# Substitutions in an antibody Fv against a sulfurtransferase

The target is a sulfurtransferase from Actinomycetota, or possibly one domain of it: MVTPAEEQPETITVDAWLTGARASLDRVQPQDLAQEIADGAIVIDTRDSADREAEGALPGAVIVTRNVLEWRMSPSSPTRLEGITADSRVIIVCNDGFSSSIAAAGLHDLGLPRATDLVGGYRAWRAAGN

The starting antibody Fv pairs a heavy chain (HC) with a light chain (LC): VH: EVQLVQSGAEVKKPGSSVKVSCKASGGNVSGSYISWVRQAPGQGLEWMGAIFLINGKTNYAQKFQGRVTITADESTSTAYMELSSLRSEDTAVYYCARRNRFSSFLHYWGQGTLVTVSS VL: NFMLTQPHSVSESPGKTVTISCTRSSGSTDGLVVQWYQQRPGSAPTTVIYENSKRPSGVPDRFSGSIDSSSNSASLTISGLKTEDEADYYCQSVNTDTRNFIFGGGTKLTVL

Co-folded model of the target and the binder:
Amino acid sequence: MVTPAEEQPETITVDAWLTGARASLDRVQPQDLAQEIADGAIVIDTRDSADREAEGALPGAVIVTRNVLEWRMSPSSPTRLEGITADSRVIIVCNDGFSSSIAAAGLHDLGLPRATDLVGGYRAWRAAGN
Amino acid sequence: EVQLVQSGAEVKKPGSSVKVSCKASGGNVSGSYISWVRQAPGQGLEWMGAIFLINGKTNYAQKFQGRVTITADESTSTAYMELSSLRSEDTAVYYCARRNRFSSFLHYWGQGTLVTVSS
Amino acid sequence: NFMLTQPHSVSESPGKTVTISCTRSSGSTDGLVVQWYQQRPGSAPTTVIYENSKRPSGVPDRFSGSIDSSSNSASLTISGLKTEDEADYYCQSVNTDTRNFIFGGGTKLTVL
Repeated sequence: MVTPAEEQPETITVDAWLTGARASLDRVQPQDLAQEIADGAIVIDTRDSADREAEGALPGAVIVTRNVLEWRMSPSSPTRLEGITADSRVIIVCNDGFSSSIAAAGLHDLGLPRATDLVGGYRAWRAAGN
Repeated sequence: EVQLVQSGAEVKKPGSSVKVSCKASGGNVSGSYISWVRQAPGQGLEWMGAIFLINGKTNYAQKFQGRVTITADESTSTAYMELSSLRSEDTAVYYCARRNRFSSFLHYWGQGTLVTVSS
Repeated sequence: NFMLTQPHSVSESPGKTVTISCTRSSGSTDGLVVQWYQQRPGSAPTTVIYENSKRPSGVPDRFSGSIDSSSNSASLTISGLKTEDEADYYCQSVNTDTRNFIFGGGTKLTVL
């Protein structure tokens, strides 16, 4: 009566997943974003065009939507953005700073150990007077 | 099998420094963080800091900032914790513990290293 | 950093059930994710519960964990209590702003 289903991996809650990811990230506060850019960080805006049109652009950010992010960011990918290397400081931005944490932590597996995200996302950055 | 083996017990005088080693083996060690946690006699567990083995990036608890230095030698999979300006209150068992990436818990623990600070 | 508060000690008879609480102080915006470690005298800690309710391989199913987000608390429950369960128990969480690992003060479980 043993079936393969009895050996399925345990699932994880979103909160545990986020906590684990964020324990690996040196996350950037909105007030520190300008300094990170001055130090050479590449800001990636993953929001779709509707959100950017409705709420505003993040000046100087490179737009890479969430659905293609990993292929555009991985240093070994043939479709990578020009200038991306293993040493690149990449700051992933979404609306509220949730999906960006998962995405940034995943980029560590793809050869970007310095990848991180913006705390509270675009909305927190805008609310801080930007 | 994942193992963390620490260096042996030490007796130190106040004002000196101690450096404890933690050699990791088994599993994918390079994708791991090594934390240092201490426990004074009869007291609880106290997190001191951690290091990511691949890039050597460290993070320290505020209480130990300026006195603790955590380093690693990726080629030997060994982390080190150095505590300076020792005081009698630093007498404790010092543990290393390993966390995998995407995890929020200390999955594997070393055997502990007793450091005794006495004049 | 937030604090994790545990009772200093708990006791209960063999065969009974004990619950050890762990309450996170206010002010954190993190989802509550709690680990529990068992420490017997003279030994290193070992994990008995991770990610609120999961058991590592080899931990008996009489150990269970839960959280209550409304009270910002976690519980370790040990049923069918055995004398070998006598140990210190620590809860732990992560502050994702500082990446600090925060331990509770520990609870001494006595089995009489």

The site spans two helical stretches of the target, around D15 to S24 and I102 to D109, and nearby loops, including residues E7 to T13. Numbering runs sequentially along each chain and follows no antibody scheme. Every structure and binding effect described here is inferred by computation, and none is measured. Each candidate is built on the best design so far, the baseline, and compared with it.

## CDR-L2 and the heavy-chain loops

LC E51I, in CDR-L2, is predicted to diminish binding. It trades a carboxylate for a branched hydrocarbon. The model cannot reliably place either this candidate or the starting Fv on the target, so no contact explains the difference.

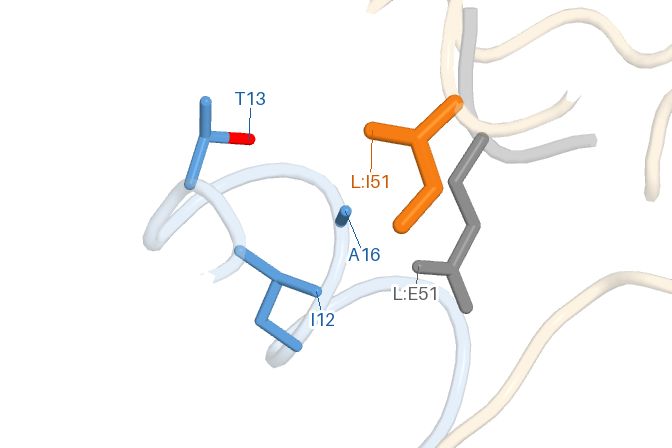
LC E51I is shown with the old side chain in gray, the new one in orange, and target I12, T13 and A16 in blue. Dashes in these pictures mark polar contacts in a single prediction; some don't hold up in repeat predictions, and the text doesn't count them.

HC R99G, in CDR-H3, gives a poorer predicted binder. Glycine removes a long, positive side chain and may loosen the loop, although the binding geometry is too uncertain to confirm a cause.

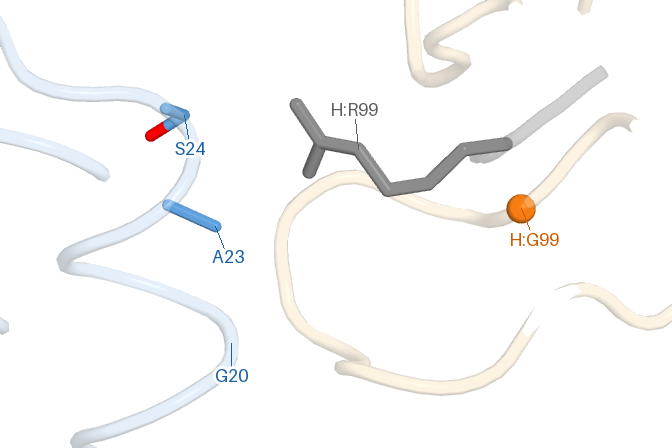
HC R99G is shown with target G20, A23 and S24.

The candidate HC N55I + HC R101L + HC F102T + LC K54R is inferior by the score. Two polar side chains become hydrophobic, an aromatic ring disappears, and one base replaces another. With no dependable contacts, none of these can be singled out.

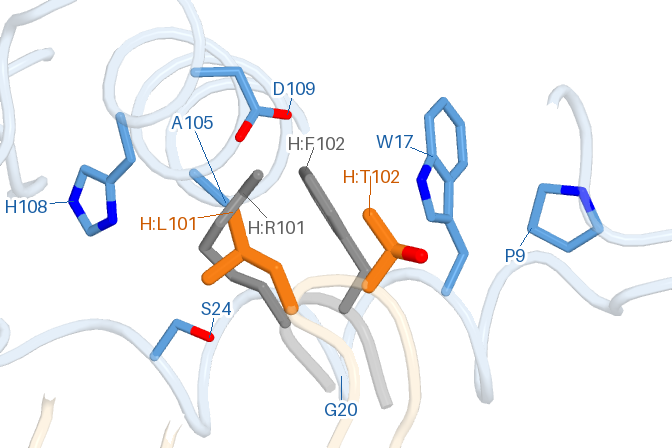
HC F102T and HC R101L appear with target P9, W17, G20, S24, A105, H108 and D109.

With HC R101D + HC F102L + HC S103D + LC R99K, the Fv is less likely to bind, by the model. CDR-H3 becomes more acidic, which might suit an acid-bearing site poorly, but the complex remains unresolved.

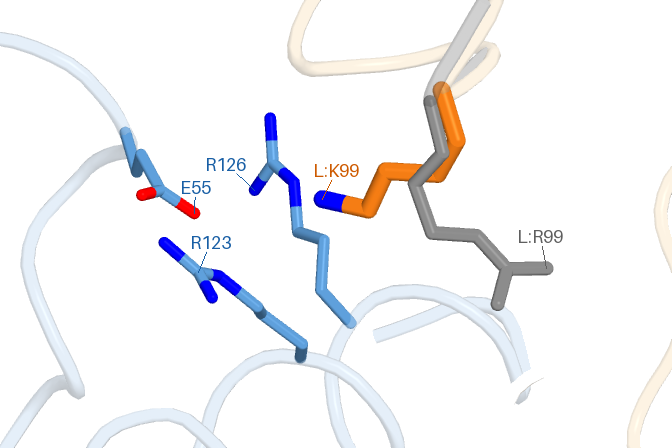
LC R99K appears with target E55, R123 and R126, with the old binder superimposed on the new pose.

The HC S103I candidate is expected to be a weaker binder. Replacing a small hydroxyl side chain with hydrophobic bulk in CDR-H3 yields no settled arrangement to interpret.

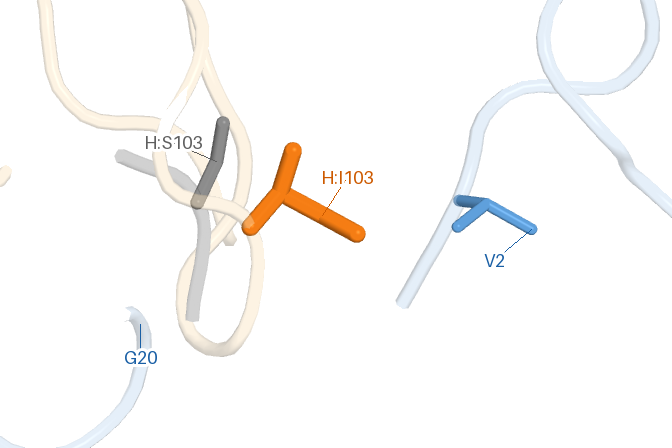
HC S103I is drawn with target V2 and G20.

HC Y33F, in CDR-H1, leaves predicted binding about the same. The ring stays, its hydroxyl goes, and the placement of the Fv is still uncertain. The starting design remains the baseline.

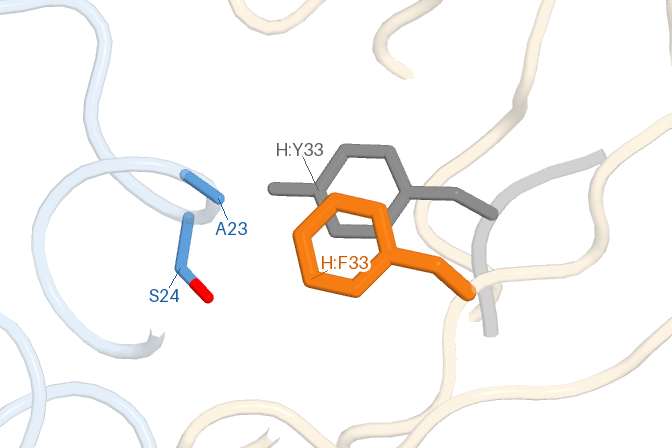
HC Y33F is shown with target A23 and S24.

On its own, HC F102L is predicted to diminish binding. Leucine is hydrophobic but smaller than phenylalanine, so the ring's size or flat shape may matter, although neither version offers reliable contacts.

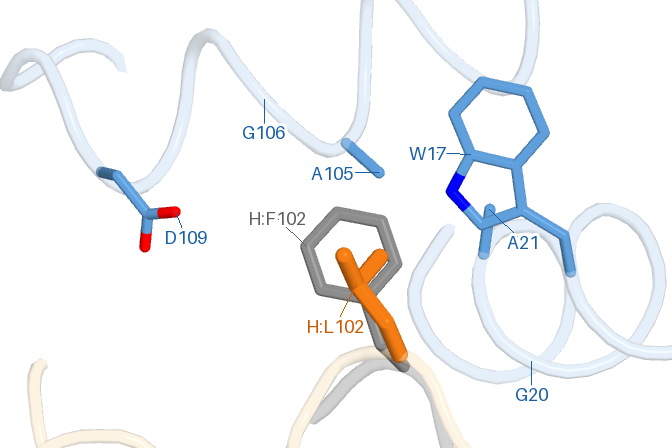
HC F102L appears with target W17, G20, A21, A105, G106 and D109.

LC E51D makes the Fv far more likely to bind, by the model, and becomes the baseline. The complex now has a well-defined geometry. LC D51 hydrogen-bonds to both the backbone and side chain of target T13, and rests against target T13 and A16.

Aspartate has glutamate's charge but is one methylene shorter. A plausible reading is that this spot needs a hydrogen-bond acceptor at short reach: glutamate overshoots, and the isoleucine side chain cannot form such bonds.

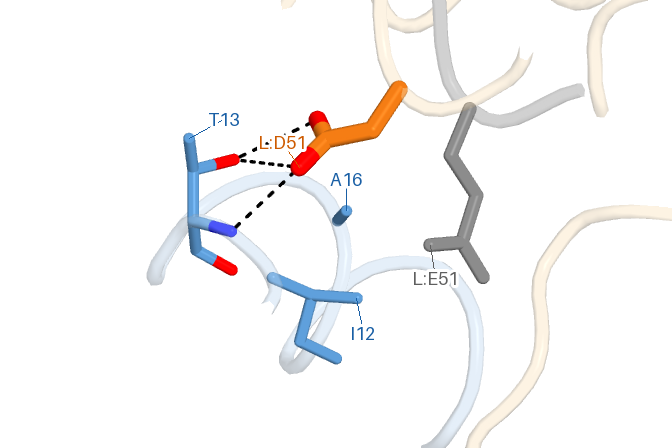
LC E51D is drawn with target I12, T13 and A16.

## The helix around target T19

HC S104G is inferior to the new baseline by the score. Serine sits against target T19, whereas glycine only grazes target G20. HC R101 also loses its packing with target H108, and HC F102 with target G106. These wider losses suggest that a more flexible CDR-H3 holds its side chains less securely.

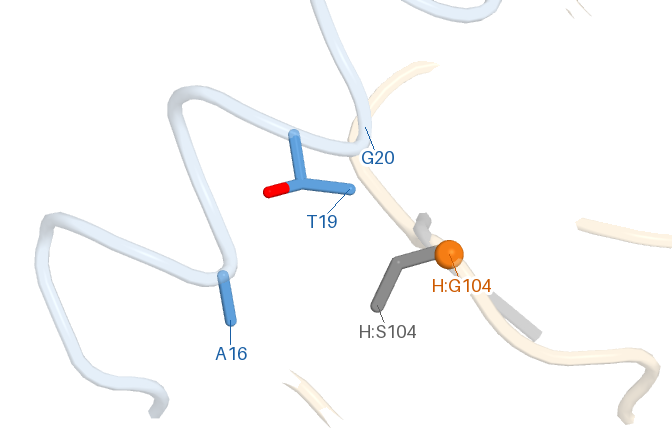
HC S104G is shown with target A16, T19 and G20.

HC N100G + HC S104P + HC H107R + LC D51E produces a much poorer predicted binder. The Fv no longer docks reliably. In the baseline, HC N100 and HC H107 have no consistent target contact, HC S104 meets target T19, and LC D51 bonds to target T13. Restoring glutamate is the likeliest cause, given its effect in isolation, so this candidate says little about the other substitutions.

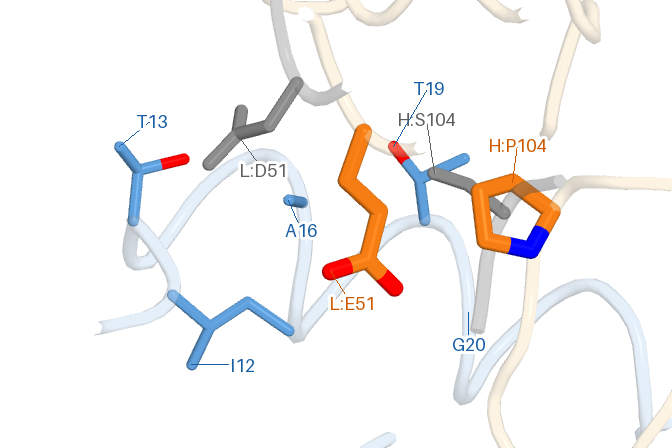
LC D51E and HC S104P appear with target I12, T13, A16, T19 and G20.

LC G31P, in CDR-L1, is predicted to boost binding and is carried forward. Glycine makes no lasting contact, while the proline ring leans on target D15. Proline also restricts the backbone, which may reduce the cost of ordering the loop.

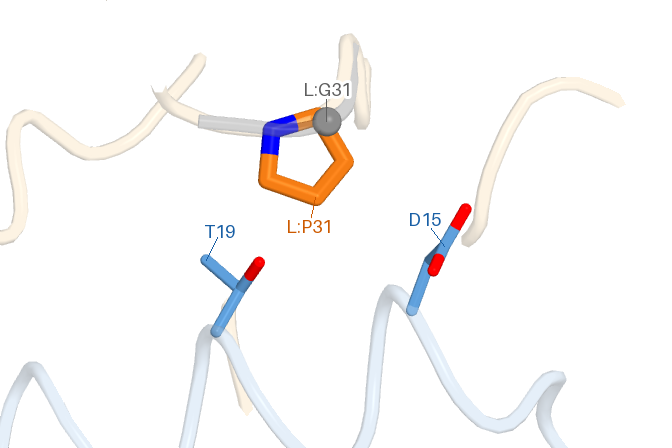
LC G31P is drawn with target D15 and T19.

With LC T96N, in CDR-L3, the Fv is expected to be a far weaker binder. Threonine fits against target T19 and R22, but with asparagine the whole placement becomes uncertain. Both residues are polar, so the important feature is probably threonine's compact, branched shape and methyl group.

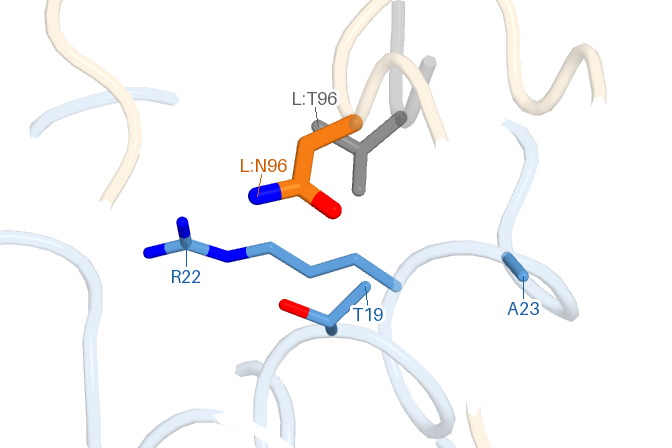
LC T96N is shown with target T19, R22 and A23.

HC S104P alone is superior by the score and joins the baseline. Where serine packs only with target T19, proline covers target A16, T19 and G20. Small helix residues such as alanine and glycine leave room for a ring to approach closely.

The predicted order of proline, then serine, then glycine fits a preference for rigidity and added packing surface. It also shows how a useful substitution can be hidden in an unfavorable combination, as this one is when accompanied by LC D51E and two other changes.

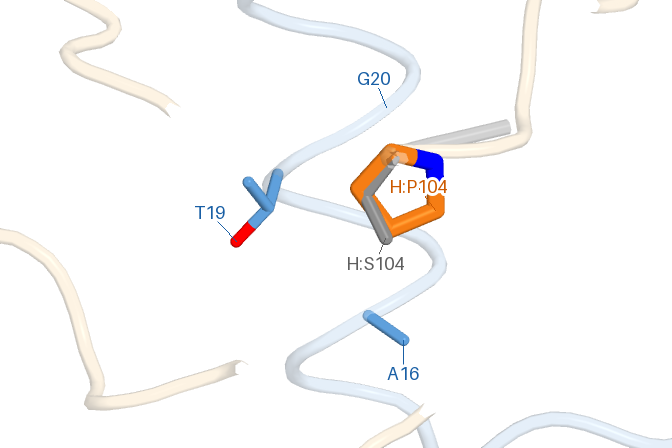
HC S104P appears with target A16, T19 and G20.

## The edges near target E10 and S24

HC Y33E + HC F52N + HC F105L + HC H107R gives a better predicted binder, and all four substitutions are kept. HC H107 only brushes target E10, whereas the longer, positively charged arginine forms a salt bridge with it. HC position 105 has no persistent target contact before or after.

The other two substitutions give up contacts. HC Y33 packs with target S24 and hydrogen-bonds to its backbone, while glutamate merely skims target A23 and S24. HC F52, in CDR-H2, lies against target H108, while asparagine makes only glancing contact with target S24 and H108.

Unchanged residues adjust too. HC V2 gains packing with target E7, and HC R101 gains a backbone-to-backbone hydrogen bond with target A21. HC R101 loses its backbone bond to target S24 and its packing with target A105, and HC R99 loses its bond to the backbone of target A23. The salt bridge is a plausible contributor to the net gain, but no candidate isolates it.

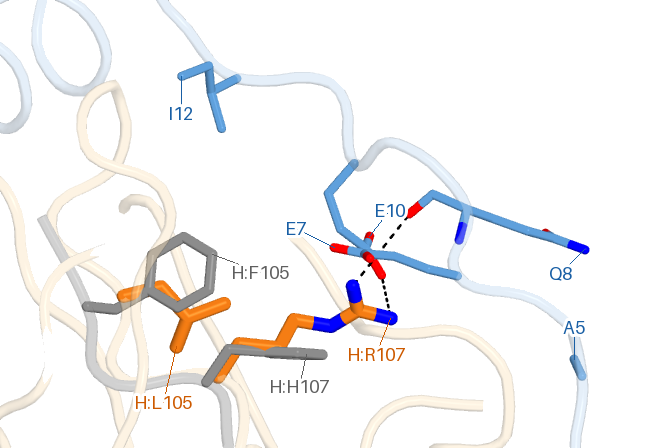
HC H107R and HC F105L are drawn with target A5, E7, Q8, E10 and I12.

## The whole interface

The best design overall carries HC Y33E + HC F52N + HC S104P + HC F105L + HC H107R + LC G31P + LC E51D. It has a confidently modelled interface and is expected to be a far stronger binder than the start.

Its sequence is: VH: EVQLVQSGAEVKKPGSSVKVSCKASGGNVSGSEISWVRQAPGQGLEWMGAINLINGKTNYAQKFQGRVTITADESTSTAYMELSSLRSEDTAVYYCARRNRFSPLLRYWGQGTLVTVSS VL: NFMLTQPHSVSESPGKTVTISCTRSSGSTDPLVVQWYQQRPGSAPTTVIYDNSKRPSGVPDRFSGSIDSSSNSASLTISGLKTEDEADYYCQSVNTDTRNFIFGGGTKLTVL

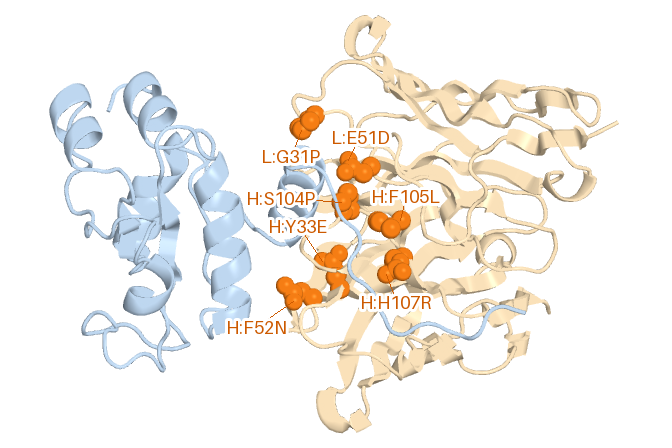
The final complex shows the target in pale blue and the binder in pale orange, with side chains that differ from the start as orange spheres.

Above all, the predictions favor a short hydrogen-bond acceptor, LC D51, facing target T13. Along the adjoining helix they favor compact, conformationally restricted residues: LC P31 at target D15, HC P104 at target A16 and T19, and LC T96 at target T19 and R22.

In the final model, the aromatic HC F102 spans both helices, contacting target W17, A21, I102 and A105. Arginines pair with the surrounding acids: HC R98 with target E7, HC R107 with target E10, and HC R101 with target D109, although their individual contributions are untested. HC R99 hydrogen-bonds to the backbone of target G20.

The predictions disfavor glutamate or isoleucine at LC 51, asparagine at LC 96, glycine at HC 99 or HC 104, leucine at HC 102, and isoleucine at HC 103. Even substitutions that preserve charge or polarity deserve caution here, because the modelled fit appears to depend closely on side-chain length and shape.